Student: The target is an eL19 ribosomal domain-containing protein from leotiomyceta fungi: MRRQRVLRRLLVKYRASGKIDKHLYHELYHLSKGNTFKHKRALVEHIHRAKAEKQRERLLKDEMDAKRARTKAARERKLERAAAKKSALLEEAEE
The starting binder is an antibody Fv: VH: QVQLVQSGAEVKKPGSSVKVSCKASGGSLFAGLNVISWVRQAPGQGLEWMGGILPIFGITNYAQKFQGRVTITADESTSTAYMELSSLRSEDTAVYYCARYVLGSPMDVWGQGTTVTVSS VL: DIQMTQSPSSVSTSVGDRVTITCRASQDIDDYLAWYQQKPGKAPKLLIYDADSLQSGVPSRFSGSGSGTDFTLTISTLQPEDFATYYCQQYYIKPFTFGGGTKVDIK

The predicted pose of the binder on its target:
């Protein structure tokens, strides 16, 4: 009873501060309803490992998204230069 | 990267039991918040979740349909999970998969499957 | 238990086509939905998690959308390797449950 309430308060605090996402919070909350977590420190350690792994995954995704954005921007600049060159050649021909 | 390797195919008689193993390599089942689930697929049918274990805490959950017939365990020294299904019936003929998920996520690593045939 | 209803049960289509598969949950599951691809004799492979997030290593032609009870998997330009059976799965509350599957076949 008291152990469960302490663990649920910790989970609420961690969710509010962004240390765990909603999906991890949801599953941990349901697990904490039983007397399944006997050691608060063990739970905290596992949360930190899971967070570190998620941070690494997010950094890799951000790198991939940034690469896609640079490639798209480069392609758009290439198309703009080609259009400008065509316009310049057409102006030159009117003389 | 974690890989799951399952034990080989089995042919069983009705009323007997089967125990399928699922060995992790490239990582430990007891690391982090890994959960090992068991999912079966009867011939030509869809997927059915049977239950799972969170090995670091020894927490098990079973689908109601299998409660009383299924036992899921894990062994830290070998990094192996086991699923035992008792009182086998012909309807239990299926491919049995183990799959890993991290708490809060869906199953991202699957074993190759173990065919269990129950025939009289 | 949460029942997952998938449609269509099969679709006959051609390389290059856009394919849309739907999945309906019997109650609100927020975004706790995954899509899997399965080829004959093989284990399922995770494609989409959290309804709309693409799993690492999955081609960008796959996308997911929806929340609550109605969800969609879209393959924007079907490739030869995409002929398979597709399953949705909820992981909001145990027991976890799957849709009945959608078989995508060559026309």
């Amino acid at each position: 009873m008291r152990r469960q309430r302490v663990l649920r308060r910790l989970l609420v605090k961690y969710r509010a501060s962004g240390k765990i996402d909603k999906h991890l919070y949801h599953e941990l909350y349901h697990l904490s309803k039983g007397n399944t977590f006997k050691h608060k420190r063990a739970l905290v350690e596992h949360i930190h490992r899971a967070k570190a792994e998620k941070q690494r995954e997010r950094l890799l995704k951000d790198e991939m998204d940034a690469k896609r954005a640079r490639t798209k921007a480069a392609r758009e600049r290439k198309l703009e230069r080609a259009a400008a060159k065509k316009s310049a050649l057409l102006e030159e021909a009117e003389e | 990267q974690v890989q799951l390797v399952q034990s080989g195919a089995e042919v069983k008689k009705p009323g007997s039991s089967v125990k399928v193993s699922c060995k992790a390599s490239g990582g430990s089942l007891f690391a982090g918040l890994n959960v090992i689930s068991w999912v079966r697929q009867a011939p030509g049918q869809g997927l059915e979740w049977m239950g799972g274990i969170l090995p670091i805490f020894g927490i098990t959950n079973y689908a109601q349909k299998f409660q009383g017939r299924v036992t899921i365990t894990a062994d830290e020294s070998t990094s192996t999970a086991y699923m035992e299904l008792s009182s086998l019936r012909s309807e239990d003929t299926a491919v049995y998969y183990c799959a890993r998920y991290v708490l809060g996520s869906p199953m991202d690593v699957w074993g190759q499957g173990t065919t269990v045939t129950v025939s009289s | 238990d949460i029942q997952m209803t998938q449609s269509p049960s099969s679709v006959s289509t051609s390389v290059g086509d856009r394919v849309t598969i739907t999945c309906r949950a019997s109650q609100d599951i927020d975004d706790y939905l995954a899509w899997y691809q399965q080829k004959p004799g093989k284990a399922p492979k995770l494609l989409i998690y959290d309804a709309d997030s693409l799993q690492s290593g999955v081609p960008s032609r796959f996308s997911g959308s929806g929340s609550g009870t109605d969800f969609t998997l879209t393959i924007s330009t079907l490739q030869p390797e995409d002929f398979a059976t597709y399953y949705c799965q909820q992981y909001y509350i145990k027991p976890f449950t799957f849709g009945g599957g959608t078989k995508v076949d060559i026309k």
How does it sit on the target?

Tutor: It has no reliable predicted placement. All structures and binding effects here are computed, not measured. H: and L: mark the binder's heavy and light chains, each numbered sequentially, and unprefixed residues are the target's. Each step is compared with the parent sequence, the best design so far.

Student: Take H:I59R in CDR-H2 with H:V102W in CDR-H3, where neither old residue has contacts we can assign. Do these swaps help or hurt?

Tutor: They help, by prediction, and both enter the parent sequence. H:R59 hydrogen-bonds to T36, while H:W102 lies against E53, K54 and E57. Their long side chains plausibly offer a bed for the broad ring.

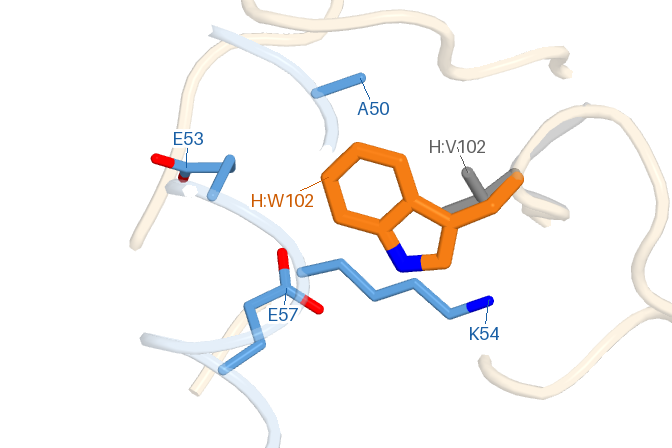
H:V102W beside A50, E53, K54 and E57, with the old side chain gray, the new one orange and target residues blue. Here and below, any dashes link polar atoms that lie close in one sampled model; some don't hold up in repeat predictions, and the text doesn't count them.

Student: H:F57 rests on T36, F37 and H46, and H:G104 grazes H23, L24 and E27. L:Y32 contacts H23 and H26 and hydrogen-bonds to K22's backbone. Are H:F57V, H:G104H and L:Y32L predicted to make a better binder?

Tutor: No, a far worse one in the prediction, with no dependable pose. Losing two aromatic rings or crowding the glycine's position could each be responsible.

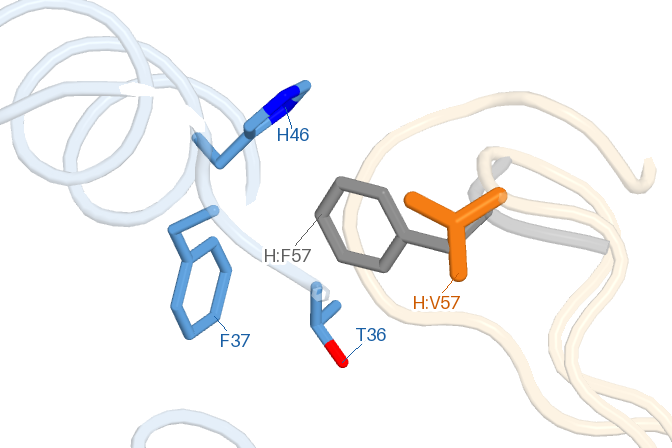
H:F57V with T36, F37 and H46.

Student: H:W102V would reverse the swap beside E53, K54 and E57. Is it worth synthesizing if my goal is tighter predicted binding?

Tutor: No, it is predicted to bind worse, and its placement becomes uncertain. This isolates the tryptophan's value: H:R59 is not enough, and valine seems too small to cover that stretch of helix.

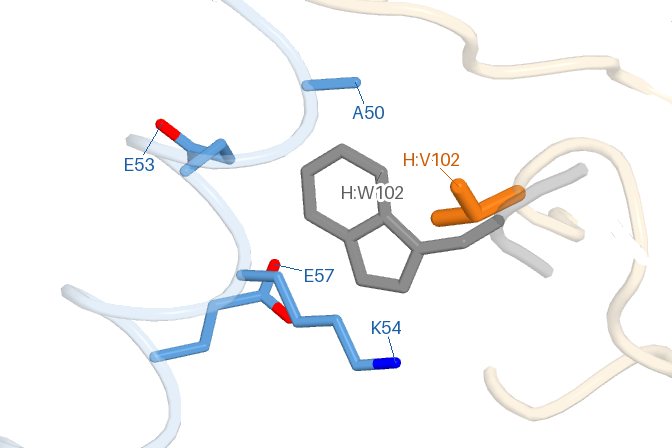
H:W102V with A50, E53, K54 and E57.

Student: H:G26 skims R56, H:F57 meets T36, F37 and H46, and L:S56 hydrogen-bonds to K61 and D62. Are H:G26T, H:F57H and L:S56A expected to strengthen binding?

Tutor: No, they are predicted to weaken it, and no clear pose emerges. Alanine lacks serine's hydrogen-bonding hydroxyl, but the three effects cannot be separated.

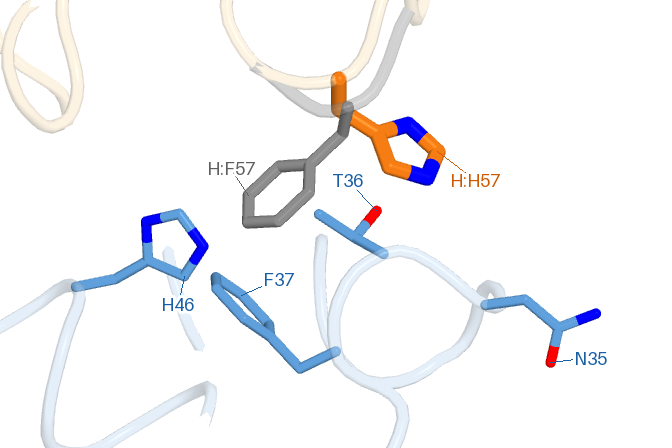
H:F57H with N35, T36, F37 and H46.

Student: L:K94 in CDR-L3 forms a salt bridge with E27. Is L:K94N an upgrade?

Tutor: No, a large predicted downgrade, leaving the placement unresolved. Asparagine is shorter and neutral, so E27 presumably loses a positive partner that this parent sequence depends on.

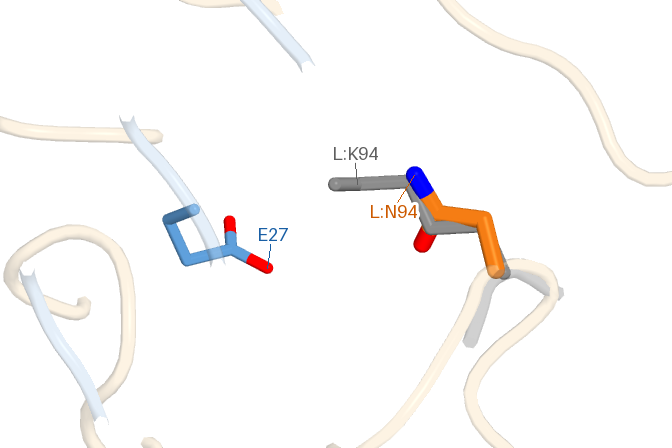
L:K94N with E27.

Student: H:G104 brushes H23, L24 and E27, H:S105 brushes K54, and L:Y32 engages K22, H23 and H26. Do H:G104Y, H:S105Y and L:Y32Q help or hurt?

Tutor: They are predicted to hurt badly, with no trustworthy pose. Two tyrosines may overfill the space around CDR-H3, though the lost light-chain ring could matter too.

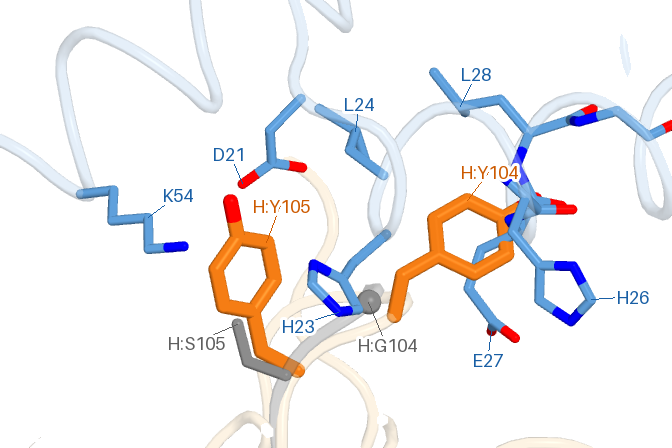
H:G104Y and H:S105Y with D21, H23, L24, H26, E27, L28, Y29 and K54.

Student: L:I93 in CDR-L3 has no consistent target contact. Does L:I93L improve the binder?

Tutor: No, it is about the same by prediction, so it is not kept. Leucine just reaches H30, and exchanging similar hydrophobic residues at the fringe probably changes little.

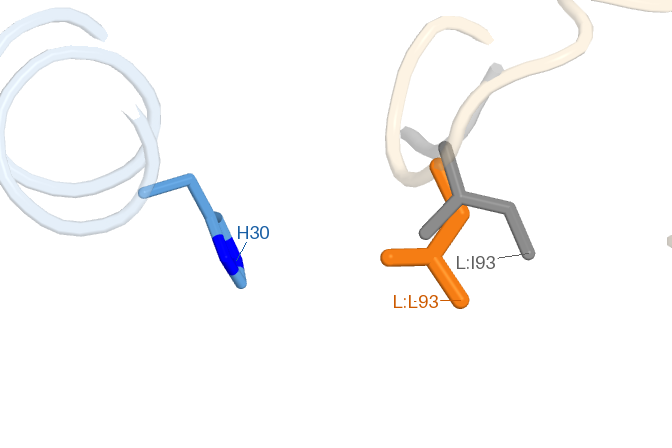
L:I93L with H30.

Student: L:D31 in CDR-L1 makes a salt bridge with K22 and a hydrogen bond to H23. Is L:D31A worth making?

Tutor: No, it is expected to bind far worse, and the pose is no longer well defined. A methyl group can replace neither interaction, which suggests the carboxylate is an anchor.

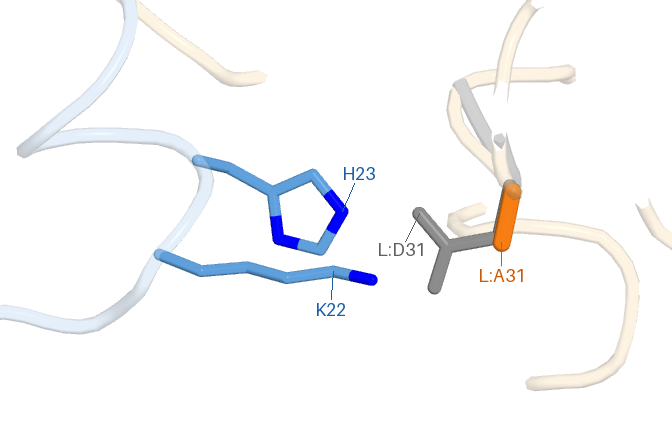
L:D31A with K22 and H23.

Student: L:Y92 in CDR-L3 leans on H26 and hydrogen-bonds to it through the binder's backbone. Is L:Y92L expected to strengthen binding?

Tutor: No, it is predicted to be about neutral, and tyrosine stays. Leucine preserves both contacts, so the ring appears dispensable.

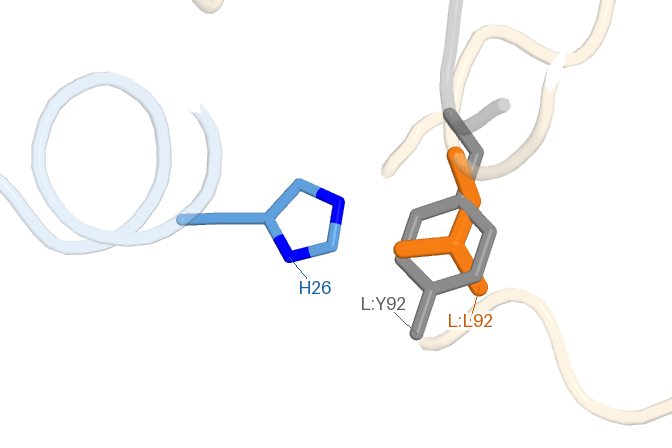
L:Y92L with H26.

Student: L:D50 in CDR-L2 sits against H23 and hydrogen-bonds to it. Is L:D50H an upgrade?

Tutor: Yes, a predicted upgrade, and it joins the parent sequence. Histidine makes the same kinds of contact, so those do not explain the gain. Its ring may simply fit H23 better.

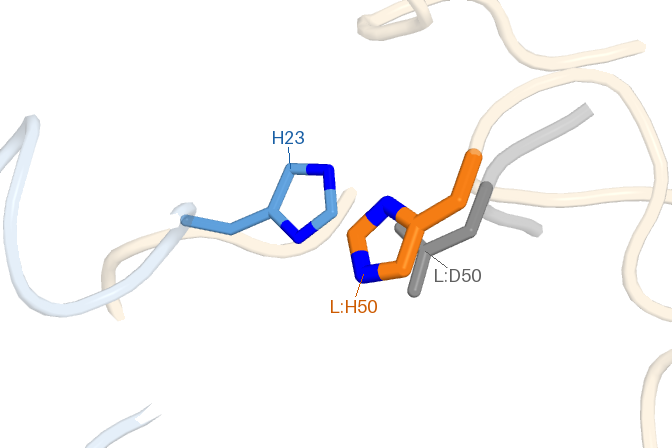
L:D50H with H23.

Student: H:Y101 in CDR-H3 only grazes E27. Does H:Y101R help or hurt?

Tutor: It helps in the prediction and is carried forward. Arginine forms a salt bridge with E27, and this charge pairing is the likely reason. H:L103 also gains contact with L28, while H:A31 leaves E53.

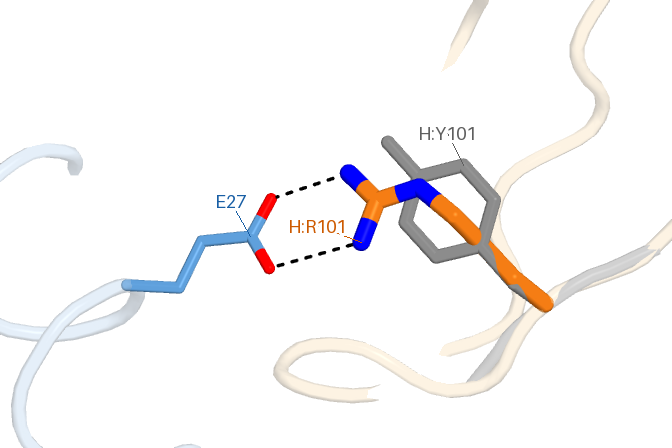
H:Y101R with E27.

Student: L:D31 holds K22 and H23, and L:Y92 holds H26. Are L:D31S and L:Y92L together expected to make a better binder?

Tutor: No, a much worse one is predicted, without a settled pose. L:Y92L alone was neutral earlier, so suspicion falls on the serine, which has no charge to offer K22.

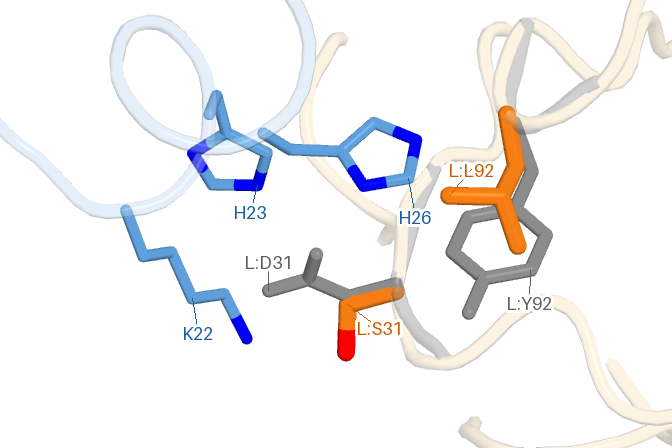
L:D31S and L:Y92L with K22, H23 and H26.

Student: H:G32 in CDR-H1 makes only glancing contact with A50. Is H:G32P worth synthesizing?

Tutor: Yes, it is predicted to bind more tightly, and the parent sequence adopts it. Proline nestles against H46, R49 and A50. H:L33 gains I47 and H:W102 gains A50, although H:V2 and H:W102 stop packing against E57. The ring probably adds surface while stiffening the loop.

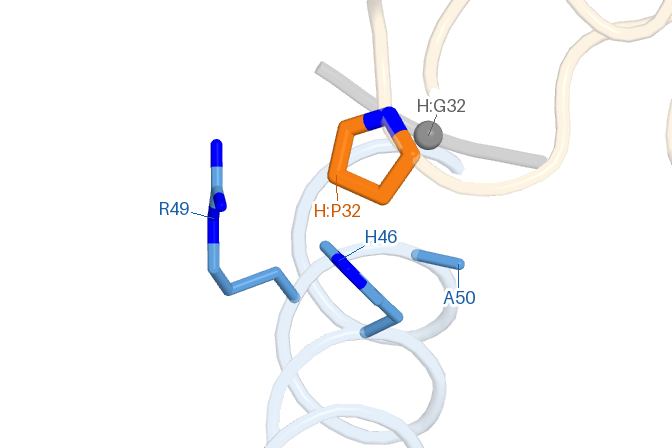
H:G32P with H46, R49 and A50.

Student: H:A31 and L:Y91 have no stable target contacts, while H:F57 lies on T36, F37 and H46. Are H:A31R, H:F57H and L:Y91R expected to strengthen binding?

Tutor: Yes, they are predicted to, and all three are kept. H:R31 forms salt bridges with E53 and E57. H:H57 retains the packing and adds a hydrogen bond to T36's backbone, while L:R91 finds no lasting target partner. H:W102 and H:S105 gain hydrogen bonds to E57 and K54, respectively. L:K94 loses its bridge to E27, perhaps tolerable now that H:R101 supplies one. The added polar contacts are a plausible explanation, but no single swap can take credit, and H:F57H also appeared in a losing combination.

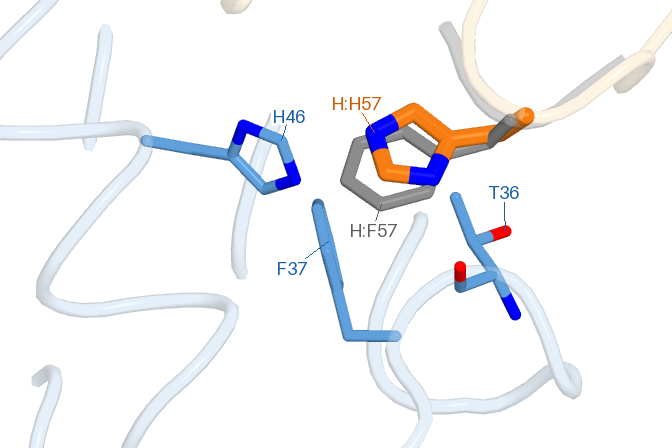
H:F57H with T36, F37 and H46.

Student: H:P32 now touches H46, R49, A50 and E53. Is H:P32I an upgrade?

Tutor: No, a predicted downgrade. Isoleucine keeps only H46 and R49. H:H57 gains a hydrogen bond to H46, but H:L33 loses I47 and H:I56 loses H46. Since proline beats both glycine and isoleucine, its shape and rigidity seem to matter more than bulk.

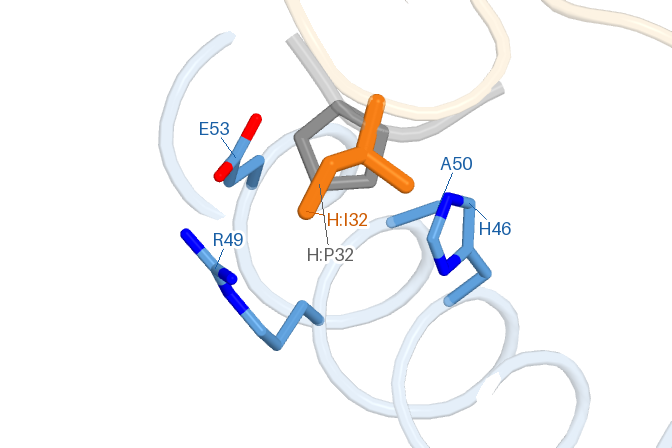
H:P32I with H46, R49, A50 and E53.

Student: L:D31 still pairs with K22 and H23. Does L:D31F help or hurt?

Tutor: It hurts greatly by prediction, and the placement turns unreliable. Small, polar and aromatic replacements have all fared poorly here, consistent with a need for the negative charge.

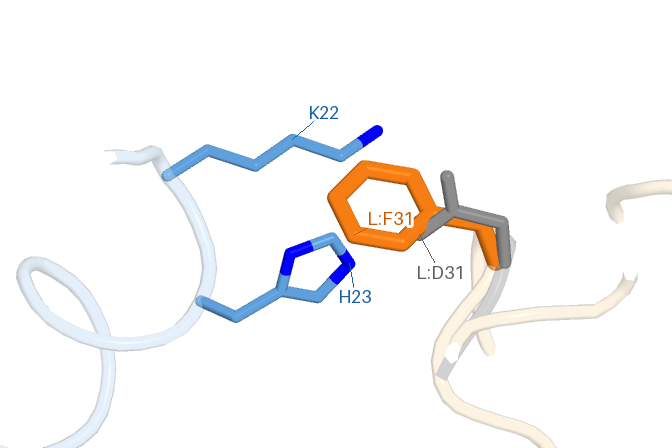
L:D31F with K22 and H23.

Student: H:R100 forms a salt bridge with E57, and H:G104's backbone hydrogen-bonds to E27. Are H:R100K and H:G104F predicted to make a better binder?

Tutor: No, the prediction is far worse. Lysine has no steady target contact. Phenylalanine packs against L24, I47, A50 and K51, and its backbone bonds to K54 instead. H:L33 trades I47 and A50 for L28, H:P32 loses A50, and new contacts join H:L54 to L31 and L:D31 to H23. The interface seems to shift into a poorer arrangement, and either swap could be the cause.

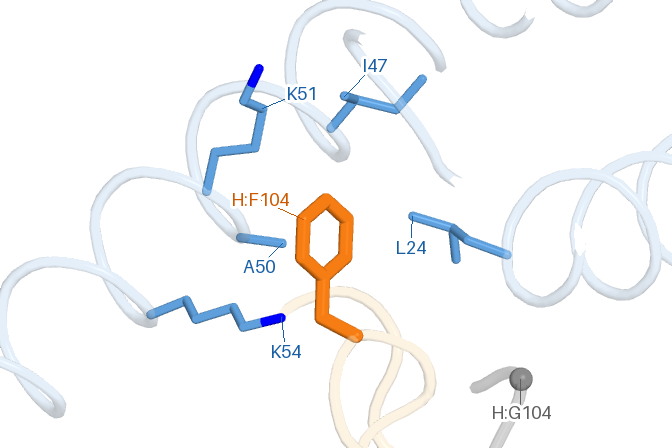
H:G104F with L24, I47, A50, K51 and K54.

Student: Which design comes out best, and what does this target want?

Tutor: The best carries H:A31R, H:G32P, H:F57H, H:I59R, H:Y101R, H:V102W, L:D50H and L:Y91R. Its modelled interface is confident, and its predicted binding is far better than the start's.
Its sequence is: VH: QVQLVQSGAEVKKPGSSVKVSCKASGGSLFRPLNVISWVRQAPGQGLEWMGGILPIHGRTNYAQKFQGRVTITADESTSTAYMELSSLRSEDTAVYYCARRWLGSPMDVWGQGTTVTVSS VL: DIQMTQSPSSVSTSVGDRVTITCRASQDIDDYLAWYQQKPGKAPKLLIYHADSLQSGVPSRFSGSGSGTDFTLTISTLQPEDFATYYCQQRYIKPFTFGGGTKVDIK

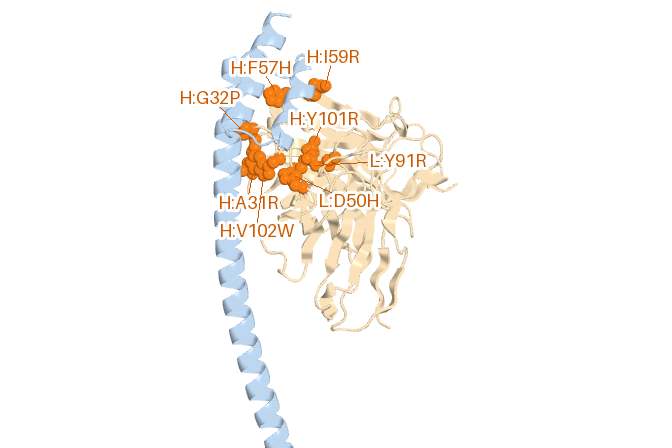
The whole final complex, with the target pale blue, the binder pale orange and side chains that differ from the start as orange spheres.

The predictions favor matching the target's charged patches. K22 and H23 want aspartate at L:31, with L:D30, L:Y32 and L:H50 alongside. E27 favors arginine at H:101, while E53 and E57 are met by H:R31, and E57 also by H:R100, though those two are never tested alone.

For packing, the predictions favor a broad tryptophan at H:102 and a compact proline at H:32 along the helix from H46 to E57. H:L33 and H:L103 cover hydrophobic target residues, and H:H57 and H:R59 hydrogen-bond to the loop at T36. L:92 and L:93 each tolerate leucine.

Avoid neutralizing L:D31, shrinking H:W102 or removing L:K94's charge while E27 has no other positive partner. Be wary of enlarging H:G104 or replacing L:Y32, since every such variant is predicted to bind far worse, although always with other swaps present.